# Substitutions in a minibinder against a bacterial fibronectin type-III domain-containing protein

Target, a bacterial fibronectin type-III domain-containing protein: MRPRSFALFACLLLLSAPVASSQQGAEPTVTDFKAQPLYRAAHLTWKVRGRSERPVTFQILRSDTFVEGPYTEVAVFPSTPAKGTYEYVDKSVGTEAKYYYKLIIKETGEALGPTPTRPYFSPPAT

Starting binder: QYRRYYGDYDYRDAREYLRSLERELDQLGLSELERENFEALRADFLAALARLEARLEAGEISYEEYRRRRREYFDWLYRNFYLAKEFARERQ

The two are predicted to dock like this:
């Protein structure tokens, strides 16, 4: 005869009580990667959705003229806790050309783009 | 402001013209970034015109070349102003 049957009911009660923990995607996702032209610059914006329990590293790549590349890194920086909207201004573009941007999360390999932009027209030659 | 005979639009007073463009942009409520962006454009425009005037005074270019290049800078300013206005409007 087993006297521990009440302890088993307590365990079952605990199993029936838990509200599902927030099991949304464990990794944050990036959306709305946009490039807007500025004078001799490009303004990049993106959003991060979901909870981030670990910082991620944003890597911004650019190709000059060709959507196929080659792509070079123009910025690398970490996410900030609780921050959902990010931006970067690329001031290393100054010619009237078409530029293509990619955003990479280095830890996951998630990639957005290529996203095109064309800076404001350069001044006439003096 | 420049007279009509000087101000075939090629010879508008540069600073008066810039103020009129700035007034239009102010009505759109520019962000800090958008304001800084236009100020860089404005600075380069004024610097370019000053260099062009100095070249004319030094005899390095003819008056006809001066007029043509000045018109090119005003056209360039207008195109960039129009883009700035369109982007500010779309942000709203």
């Amino acid at each position: 005869m087993r006297p521990r049957s009440f302890a088993l009911f307590a365990c079952l009660l605990l199993l029936s009580a838990p509200v599902a923990s927030s099991q949304q995607g464990a990794e944050p996702t990036v959306t709305d990667f946009k490039a807007q032209p500025l004078y001799r610059a490009a303004h990049l914006t993106w959003k991060v959705r979901g909870r981030s329990e670990r910082p991620v590293t944003f890597q911004i790549l650019r190709s000059d003229t060709f959507v196929e590349g080659p792509y070079t890194e123009v910025a690398v920086f970490p996410s900030t806790p609780a921050k959902g909207t990010y931006e970067y201004v690329d001031k290393s573009v100054g010619t009237e050309a078409k530029y293509y941007y990619k955003l990479i999360i280095k830890e996951t390999g998630e990639a957005l783009g290529p996203t095109p932009t064309r800076p404001y027209f350069s001044p006439p030659a003096t | 402001q420049y007279r009509r005979y000087y101000g075939d639009y090629d010879y508008r007073d540069a600073r008066e013209y810039l103020r009129s463009l700035e007034r239009e942009l102010d009505q759109l409520g520019l962000s800090e970034l958008e304001r800084e962006n236009f100020e860089a454009l404005r600075a380069d425009f004024l610097a370019a015109l000053a260099r062009l005037e100095a070249r004319l005074e030094a005899g390095e270019i003819s008056y006809e070349e001066y007029r043509r290049r000045r018109r090119e800078y005003f056209d360039w300013l207008y195109r960039n102003f129009y883009l700035a206005k369109e982007f500010a409007r779309e942000r709203q």

All structures and binding effects described here are computed, and none has been measured.

(1) Introduced into the starting binder, Leu41Met is predicted to be a large improvement for binding. In binder helix 3, Leu41 rests against target Tyr39, whereas Met41 reaches both Tyr39 and Tyr120. The longer, flexible side chain probably suits the space between these aromatic loop residues, outweighing the loss of a hydrogen bond from the backbone of binder Ala84 to target Tyr120. This mutant becomes the parent, meaning the best design so far, on which further substitutions are made.

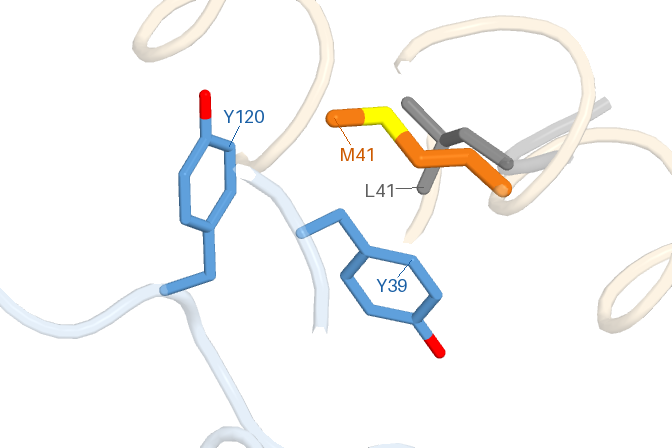
Leu41Met beside target Tyr39 and Tyr120, with the old side chain in gray, the new one in orange and target residues in blue. Throughout, dashed lines are the polar contacts of just the one model drawn; the text follows the consensus of the predictions, so the two can differ.

(2) Applied to the parent, Ala48Ile+Arg51Leu+Trp76Asn is predicted to be binding-neutral. Trp76, in helix 4, lies across target Tyr39 and Phe121 through Pro124, hydrogen-bonding to the backbones of Phe121 and Ser122. The smaller Asn76 keeps only the bond to Phe121 and packing against Pro123, while binder Ile48 and Leu51 merely graze the same loop. The contacts do not explain why so much lost packing costs so little. The parent is retained.

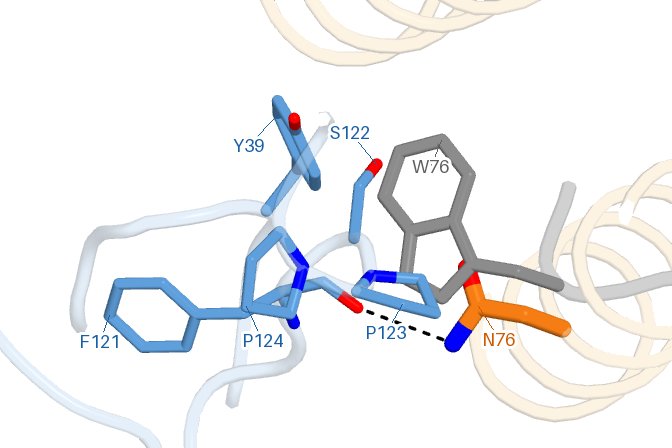
Trp76Asn with target Tyr39 and Phe121 through Pro124.

(3) Tyr73Trp+Phe87Arg, both in helix 4, improves predicted binding. Tyr73 contacts target Pro124 and Thr126, with a hydrogen bond to the Pro124 backbone. Trp73 instead covers Pro123 and Pro124, whose rings suit a broad aromatic face, and bonds to the Ala125 backbone. Arg87 exchanges the phenylalanine's packing on target Pro37, Arg118 and Tyr120 for packing on strand residues Gln36 and Leu38, plus hydrogen bonds to His43 and the Pro37 backbone. Either substitution could supply the gain, and both are carried forward.

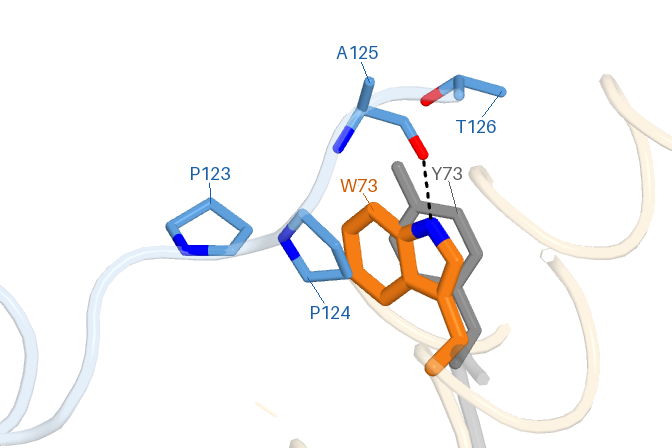
Tyr73Trp with target Pro123, Pro124, Ala125 and Thr126.

(4) In this new parent, Leu52Val+Arg69Lys+Arg87Glu is a predicted setback for binding. Val52 in helix 3 and Lys69 in helix 4 still touch target Thr126, although the backbone hydrogen bond made by Arg69 disappears. Glu87 touches only target Pro37 and forms neither of the arginine's hydrogen bonds. A carboxylate cannot donate to a backbone carbonyl, which makes position 87 a plausible cause, but this mutant does not isolate it. The parent stands.

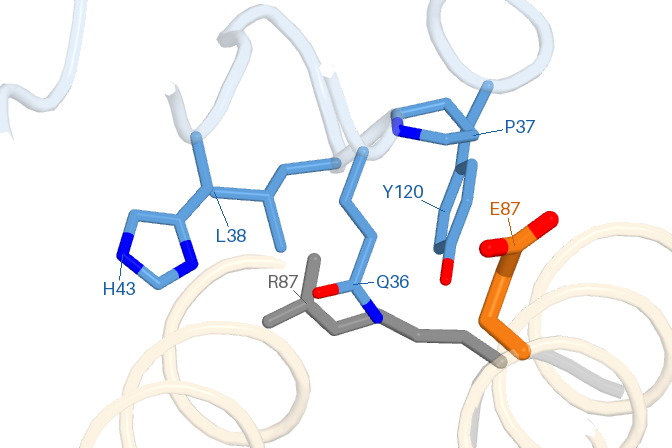
Arg87Glu with target Gln36, Pro37, Leu38, His43 and Tyr120.

(5) Applied to the parent, Ala40Ser+Arg69Lys+Arg87His is expected to disfavor binding. Ser40, in helix 3, sits closer against target Tyr39 than the alanine does, and Lys69 again lacks the bond to Thr126. His87 preserves the contacts with target Gln36, Leu38 and His43 but not the hydrogen bond to the Pro37 backbone, perhaps because it is shorter. The lost backbone bonds may account for the decline, and the mutant is set aside.

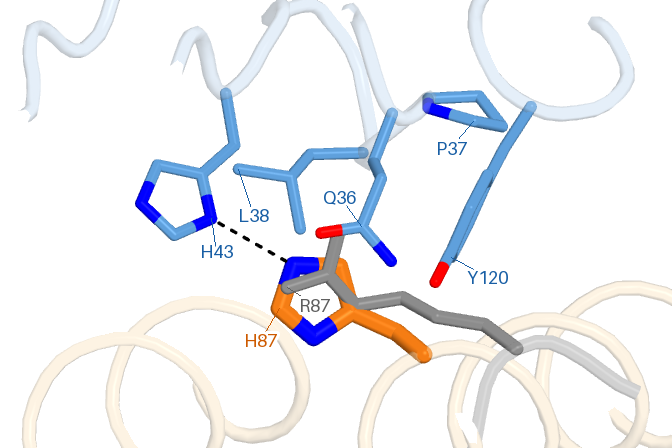
Arg87His with target Gln36, Pro37, Leu38, His43 and Tyr120.

(6) Met41Val greatly impairs predicted binding. Valine still touches target Tyr39 but falls short of Tyr120. Binder Trp76 and Arg79 also lose their packing on target Phe121, and binder Asn80 loses its hydrogen bond to that residue's backbone. With both leucine and valine inferior here, the reach of methionine appears to help hold the Tyr120–Phe121 segment against the binder. Met41 stays.

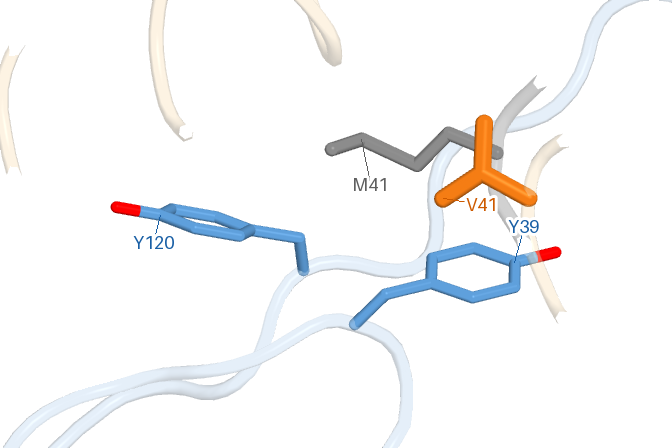
Met41Val with target Tyr39 and Tyr120.

(7) Introduced into the parent, Asn37Trp is computed to be a major setback for binding. Asn37, in helix 3, fits against target Leu38 and Tyr39 and hydrogen-bonds to the Tyr39 backbone. Tryptophan adds contact with target Pro37 but gives up that bond, and binder Met41 parts from target Tyr120. The bulky ring probably disturbs a fit that the small amide allows, and it is not adopted.

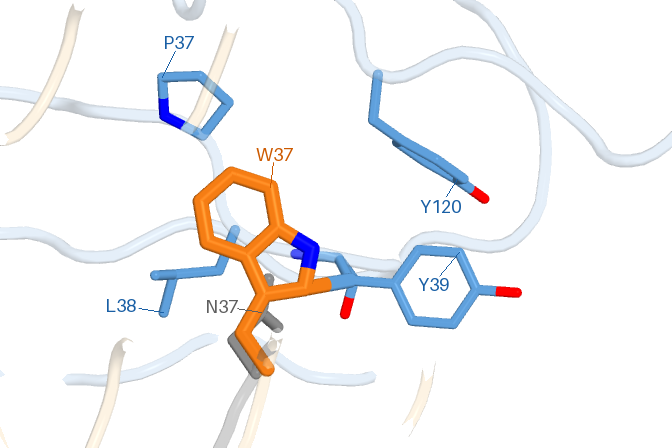
Asn37Trp with target Pro37, Leu38, Tyr39 and Tyr120.

(8) Applied alone, Arg87Glu is predicted to disfavor binding. Glutamate only brushes target Gln36 and Pro37, with no hydrogen bond to the Pro37 backbone or His43, and binder Asn37 no longer packs against target Tyr39. This substitution is therefore enough to produce a decline like that of mutant 4. The strand surface seems to prefer a long hydrogen-bond donor to an acid, and Arg87 is kept.

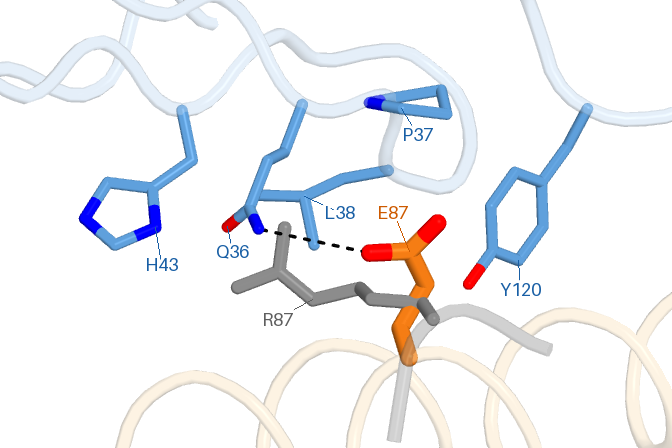
Arg87Glu as a single substitution, with target Gln36, Pro37, Leu38, His43 and Tyr120.

(9) Ala48Leu+Arg69Gln+Arg87Phe sharply impairs modelled binding. Phe87 returns to target Pro37 and Tyr120 at the expense of the arginine's hydrogen bonds. Leu48, in helix 3, gains contact with target Pro123, but Gln69 scarcely reaches Thr126, and binder Arg51, Leu52 and Arg55 lose their hold on that residue. Weakening at both ends of the interface may explain the size of the effect. The parent is unchanged.

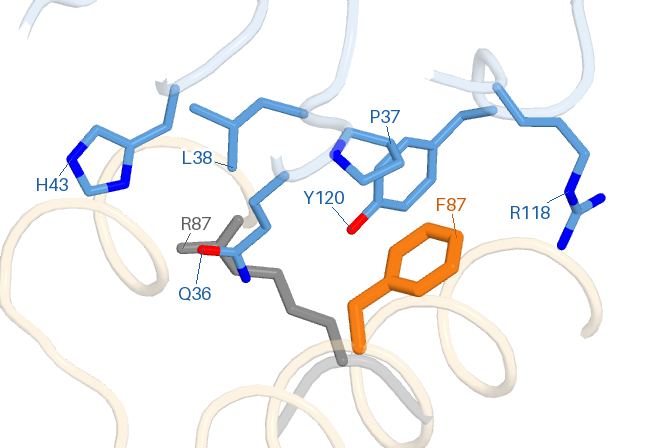
Arg87Phe with target Gln36, Pro37, Leu38, His43, Arg118 and Tyr120.

(10) In the same parent, Asn37Arg+Leu83Met is a large predicted setback for binding. Arg37 keeps the hydrogen bond to the target Tyr39 backbone but stops packing on that residue, and brings a positive charge near target Lys91. In helix 4, Leu83 touches target Tyr120 and Phe121, whereas Met83 touches only Tyr120. Binder Met41 again loses Tyr120. Charge repulsion and poorer aromatic packing could both contribute, and neither substitution is kept.

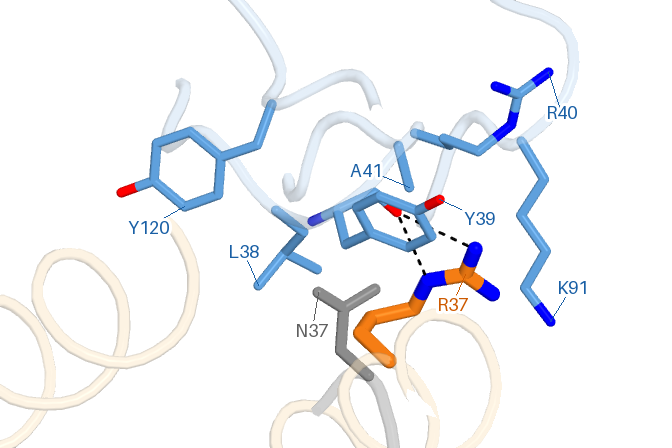
Asn37Arg with target Leu38, Tyr39, Arg40, Ala41, Lys91 and Tyr120.

(11) Applied to the parent, Ala48Gly+Arg69Lys+Glu72Ala is expected to favor binding. Gly48, like the alanine, makes only a glancing contact with target Thr126. Lys69 here preserves both the packing and the backbone hydrogen bond to Thr126, and Ala72 in helix 4 touches target Pro124 as the glutamate does. These nearly unchanged contacts do not explain the gain, although removing an acid beside a nonpolar proline might help. All three substitutions enter the parent.

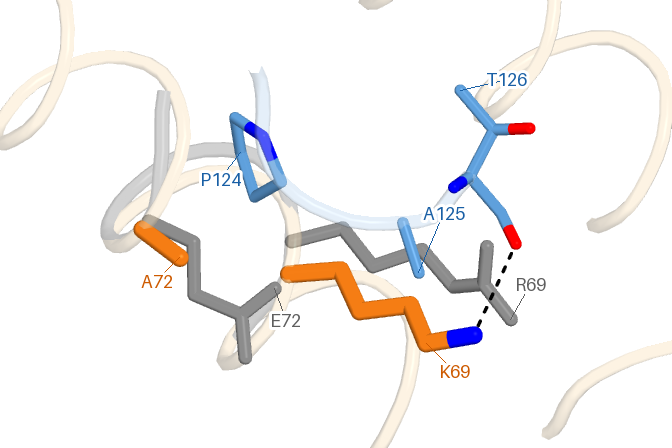
Arg69Lys and Glu72Ala with target Pro124, Ala125 and Thr126.

(12) Arg79Gln+Leu83Trp+Ala84Ser, all in helix 4, severely impairs predicted binding. In the parent, Arg79 lies against target Phe121, Leu83 against Tyr120 and Phe121, and Ala84 at the edge of Tyr120. The mutant cannot be placed reliably on the target, so its contacts are unknown. Crowding of the aromatic pair by tryptophan is one possibility, but no single substitution can be blamed. The parent is retained.

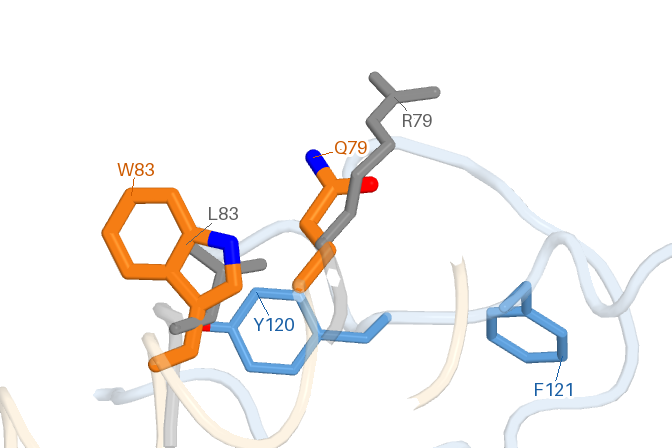
Leu83Trp and Arg79Gln with target Tyr120 and Phe121.

(13) Introduced into the parent, Ala40Ser+Lys69Tyr is a neutral change for predicted binding. Ser40 makes lighter contact with target Tyr39, and Tyr69 touches Thr126 without the lysine's backbone hydrogen bond. Binder Arg51 and Arg55 lose packing on target Thr126, and Trp73 loses its bond to Ala125. That these losses cost little suggests that individual contacts at the end of the target chain are dispensable. Neither substitution is carried forward.

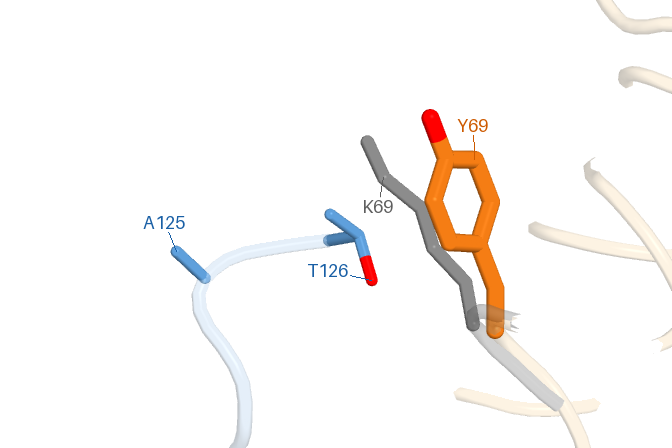
Lys69Tyr with target Ala125 and Thr126.

(14) Applied to the parent, Asp44Asn+Leu52Phe+Arg87Pro is predicted to disfavor binding strongly. Asn44, in helix 3, keeps the aspartate's packing and hydrogen bond with target Tyr39, but being uncharged it forfeits the salt bridge to Arg40. Phe52 touches target Thr126 as leucine does. Pro87 has no lasting target contact in place of the arginine's contacts with Leu38 and His43, and proline may also distort helix 4. These effects cannot be separated, and the parent stands.

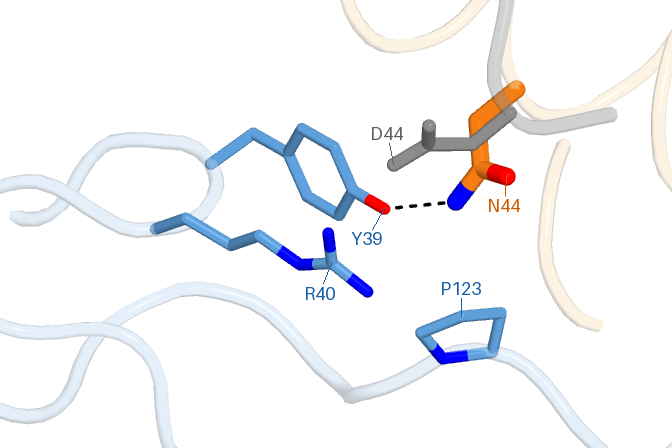
Asp44Asn with target Tyr39, Arg40 and Pro123.

(15) Tyr17Phe leaves predicted binding essentially where it was. Position 17 lies in helix 2, and neither ring makes a persistent contact with the target, so removing the hydroxyl would be expected to matter little. Binder Asn80 and Arg87 gain packing on target Tyr120 and His43, respectively, without evident benefit. The parent keeps Tyr17.

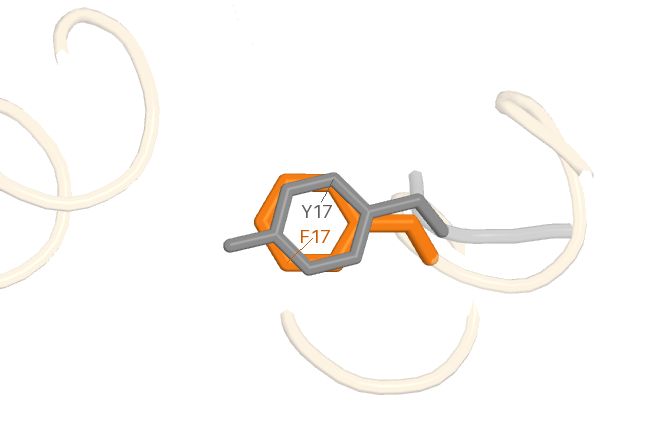
Tyr17Phe, with no target residue close enough to be drawn.

(16) Introduced into the parent, Asn37Leu+Ala40Ser+Leu52Met is computed to be a substantial setback for binding. Leu37 touches target Leu38 but loses Tyr39, including the backbone hydrogen bond, which its nonpolar side chain cannot make. Ser40 and Met52 keep their contacts with target Tyr39 and Thr126, though binder Lys69 loses its bond to the latter. As in mutants 7 and 10, binder Met41 separates from target Tyr120, pointing to position 37 as the likeliest cause. The mutant is dropped.

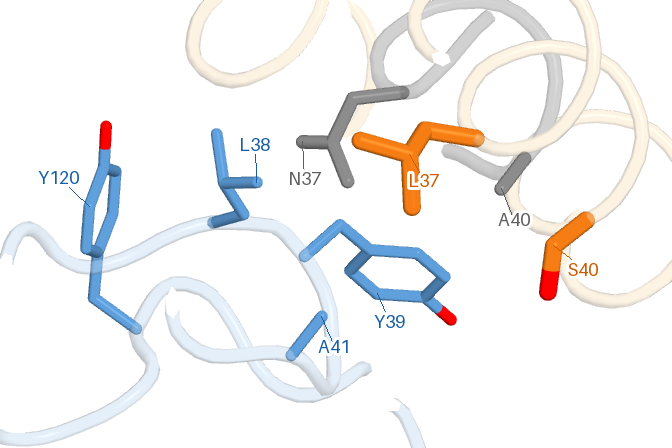
Asn37Leu and Ala40Ser with target Leu38, Tyr39, Ala41 and Tyr120.

(17) Applied to the parent, Arg55Glu+Leu83Phe+Arg87Leu is expected to disfavor binding. Arg55, in helix 3, packs against target Thr126 and hydrogen-bonds to its backbone, whereas Glu55 makes no stable contact. Binder Arg51 and Leu52 also let go of Thr126. Phe83 trades target Phe121 for Pro37, and Leu87 moves to Pro37 and Tyr120, abandoning Leu38 and the bond to His43. The added nonpolar packing apparently fails to offset these losses, and the parent is retained.

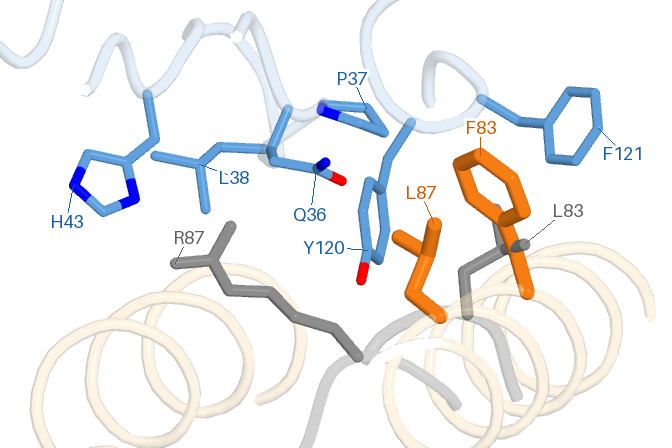
Arg87Leu and Leu83Phe with target Gln36, Pro37, Leu38, His43, Tyr120 and Phe121.

(18) Asp44Glu+Leu52Gln makes little difference to predicted binding. Glu44 reproduces the aspartate's packing and hydrogen bond with target Tyr39 and its salt bridge to Arg40, suggesting that either acid can serve. Gln52 sits more loosely against target Thr126 than leucine, and binder Lys69 loses its bond there, again at little apparent cost. The parent is unchanged.

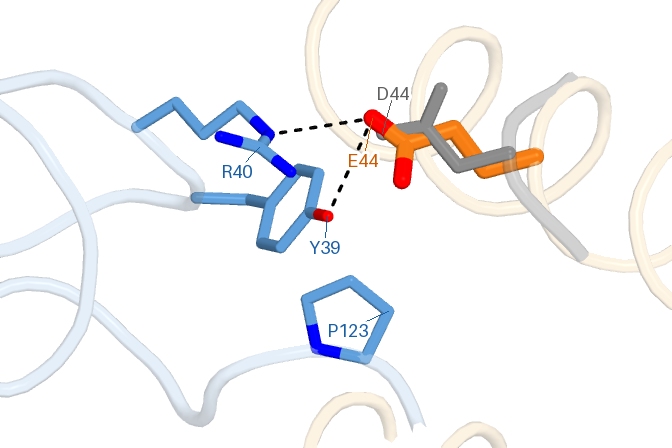
Asp44Glu with target Tyr39, Arg40 and Pro123.

The best design overall is mutant 11, which carries Leu41Met+Ala48Gly+Arg69Lys+Glu72Ala+Tyr73Trp+Phe87Arg. It is predicted to bind far better than the starting binder, and its interface is modelled with confidence.

Final binder: QYRRYYGDYDYRDAREYLRSLERELDQLGLSELERENFEAMRADFLAGLARLEARLEAGEISYEEYRRKRRAWFDWLYRNFYLAKERARERQ

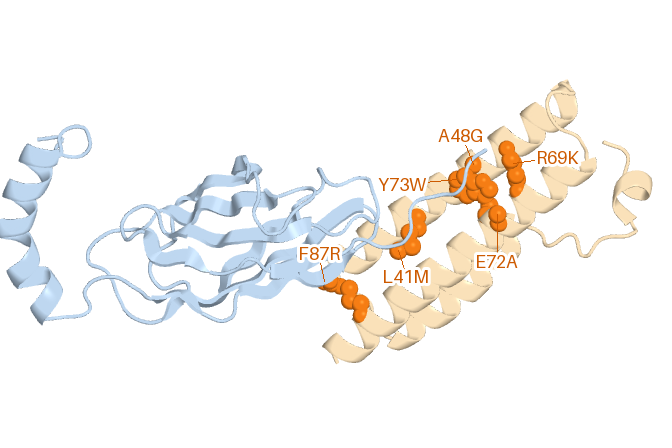
The final complex, with the target in pale blue, the binder in pale orange and side chains that differ from the start as orange spheres.

For this target, the predictions favor a close fit around the aromatic loop residues Tyr39, Tyr120 and Phe121. The clearest preferences are for a long, flexible methionine at binder position 41, spanning the target tyrosines, and a compact asparagine at 37, bonded to the Tyr39 backbone. On the target strands, they favor arginine at binder position 87, donating a hydrogen bond to His43. Binder Leu33 also packs on these strands but is never varied.

Evidence from combined substitutions supports an acid at binder position 44 facing target Arg40, leucine at 83 and arginine at 79 against Phe121, and tryptophan at 73 over Pro123 and Pro124. Binder Trp76 contacts this loop extensively, although one mutant tolerates its replacement. Binder positions 51, 52, 55 and 69 surround target Thr126 and appear more forgiving individually, but the mutants that lose the contacts of 51 and 52 together all fare worse. The predictions argue against a shorter side chain at 41, a bulky, nonpolar or positive one at 37, an acid at 87 and, less certainly, anything that gives up the contacts with target Arg40 or Phe121.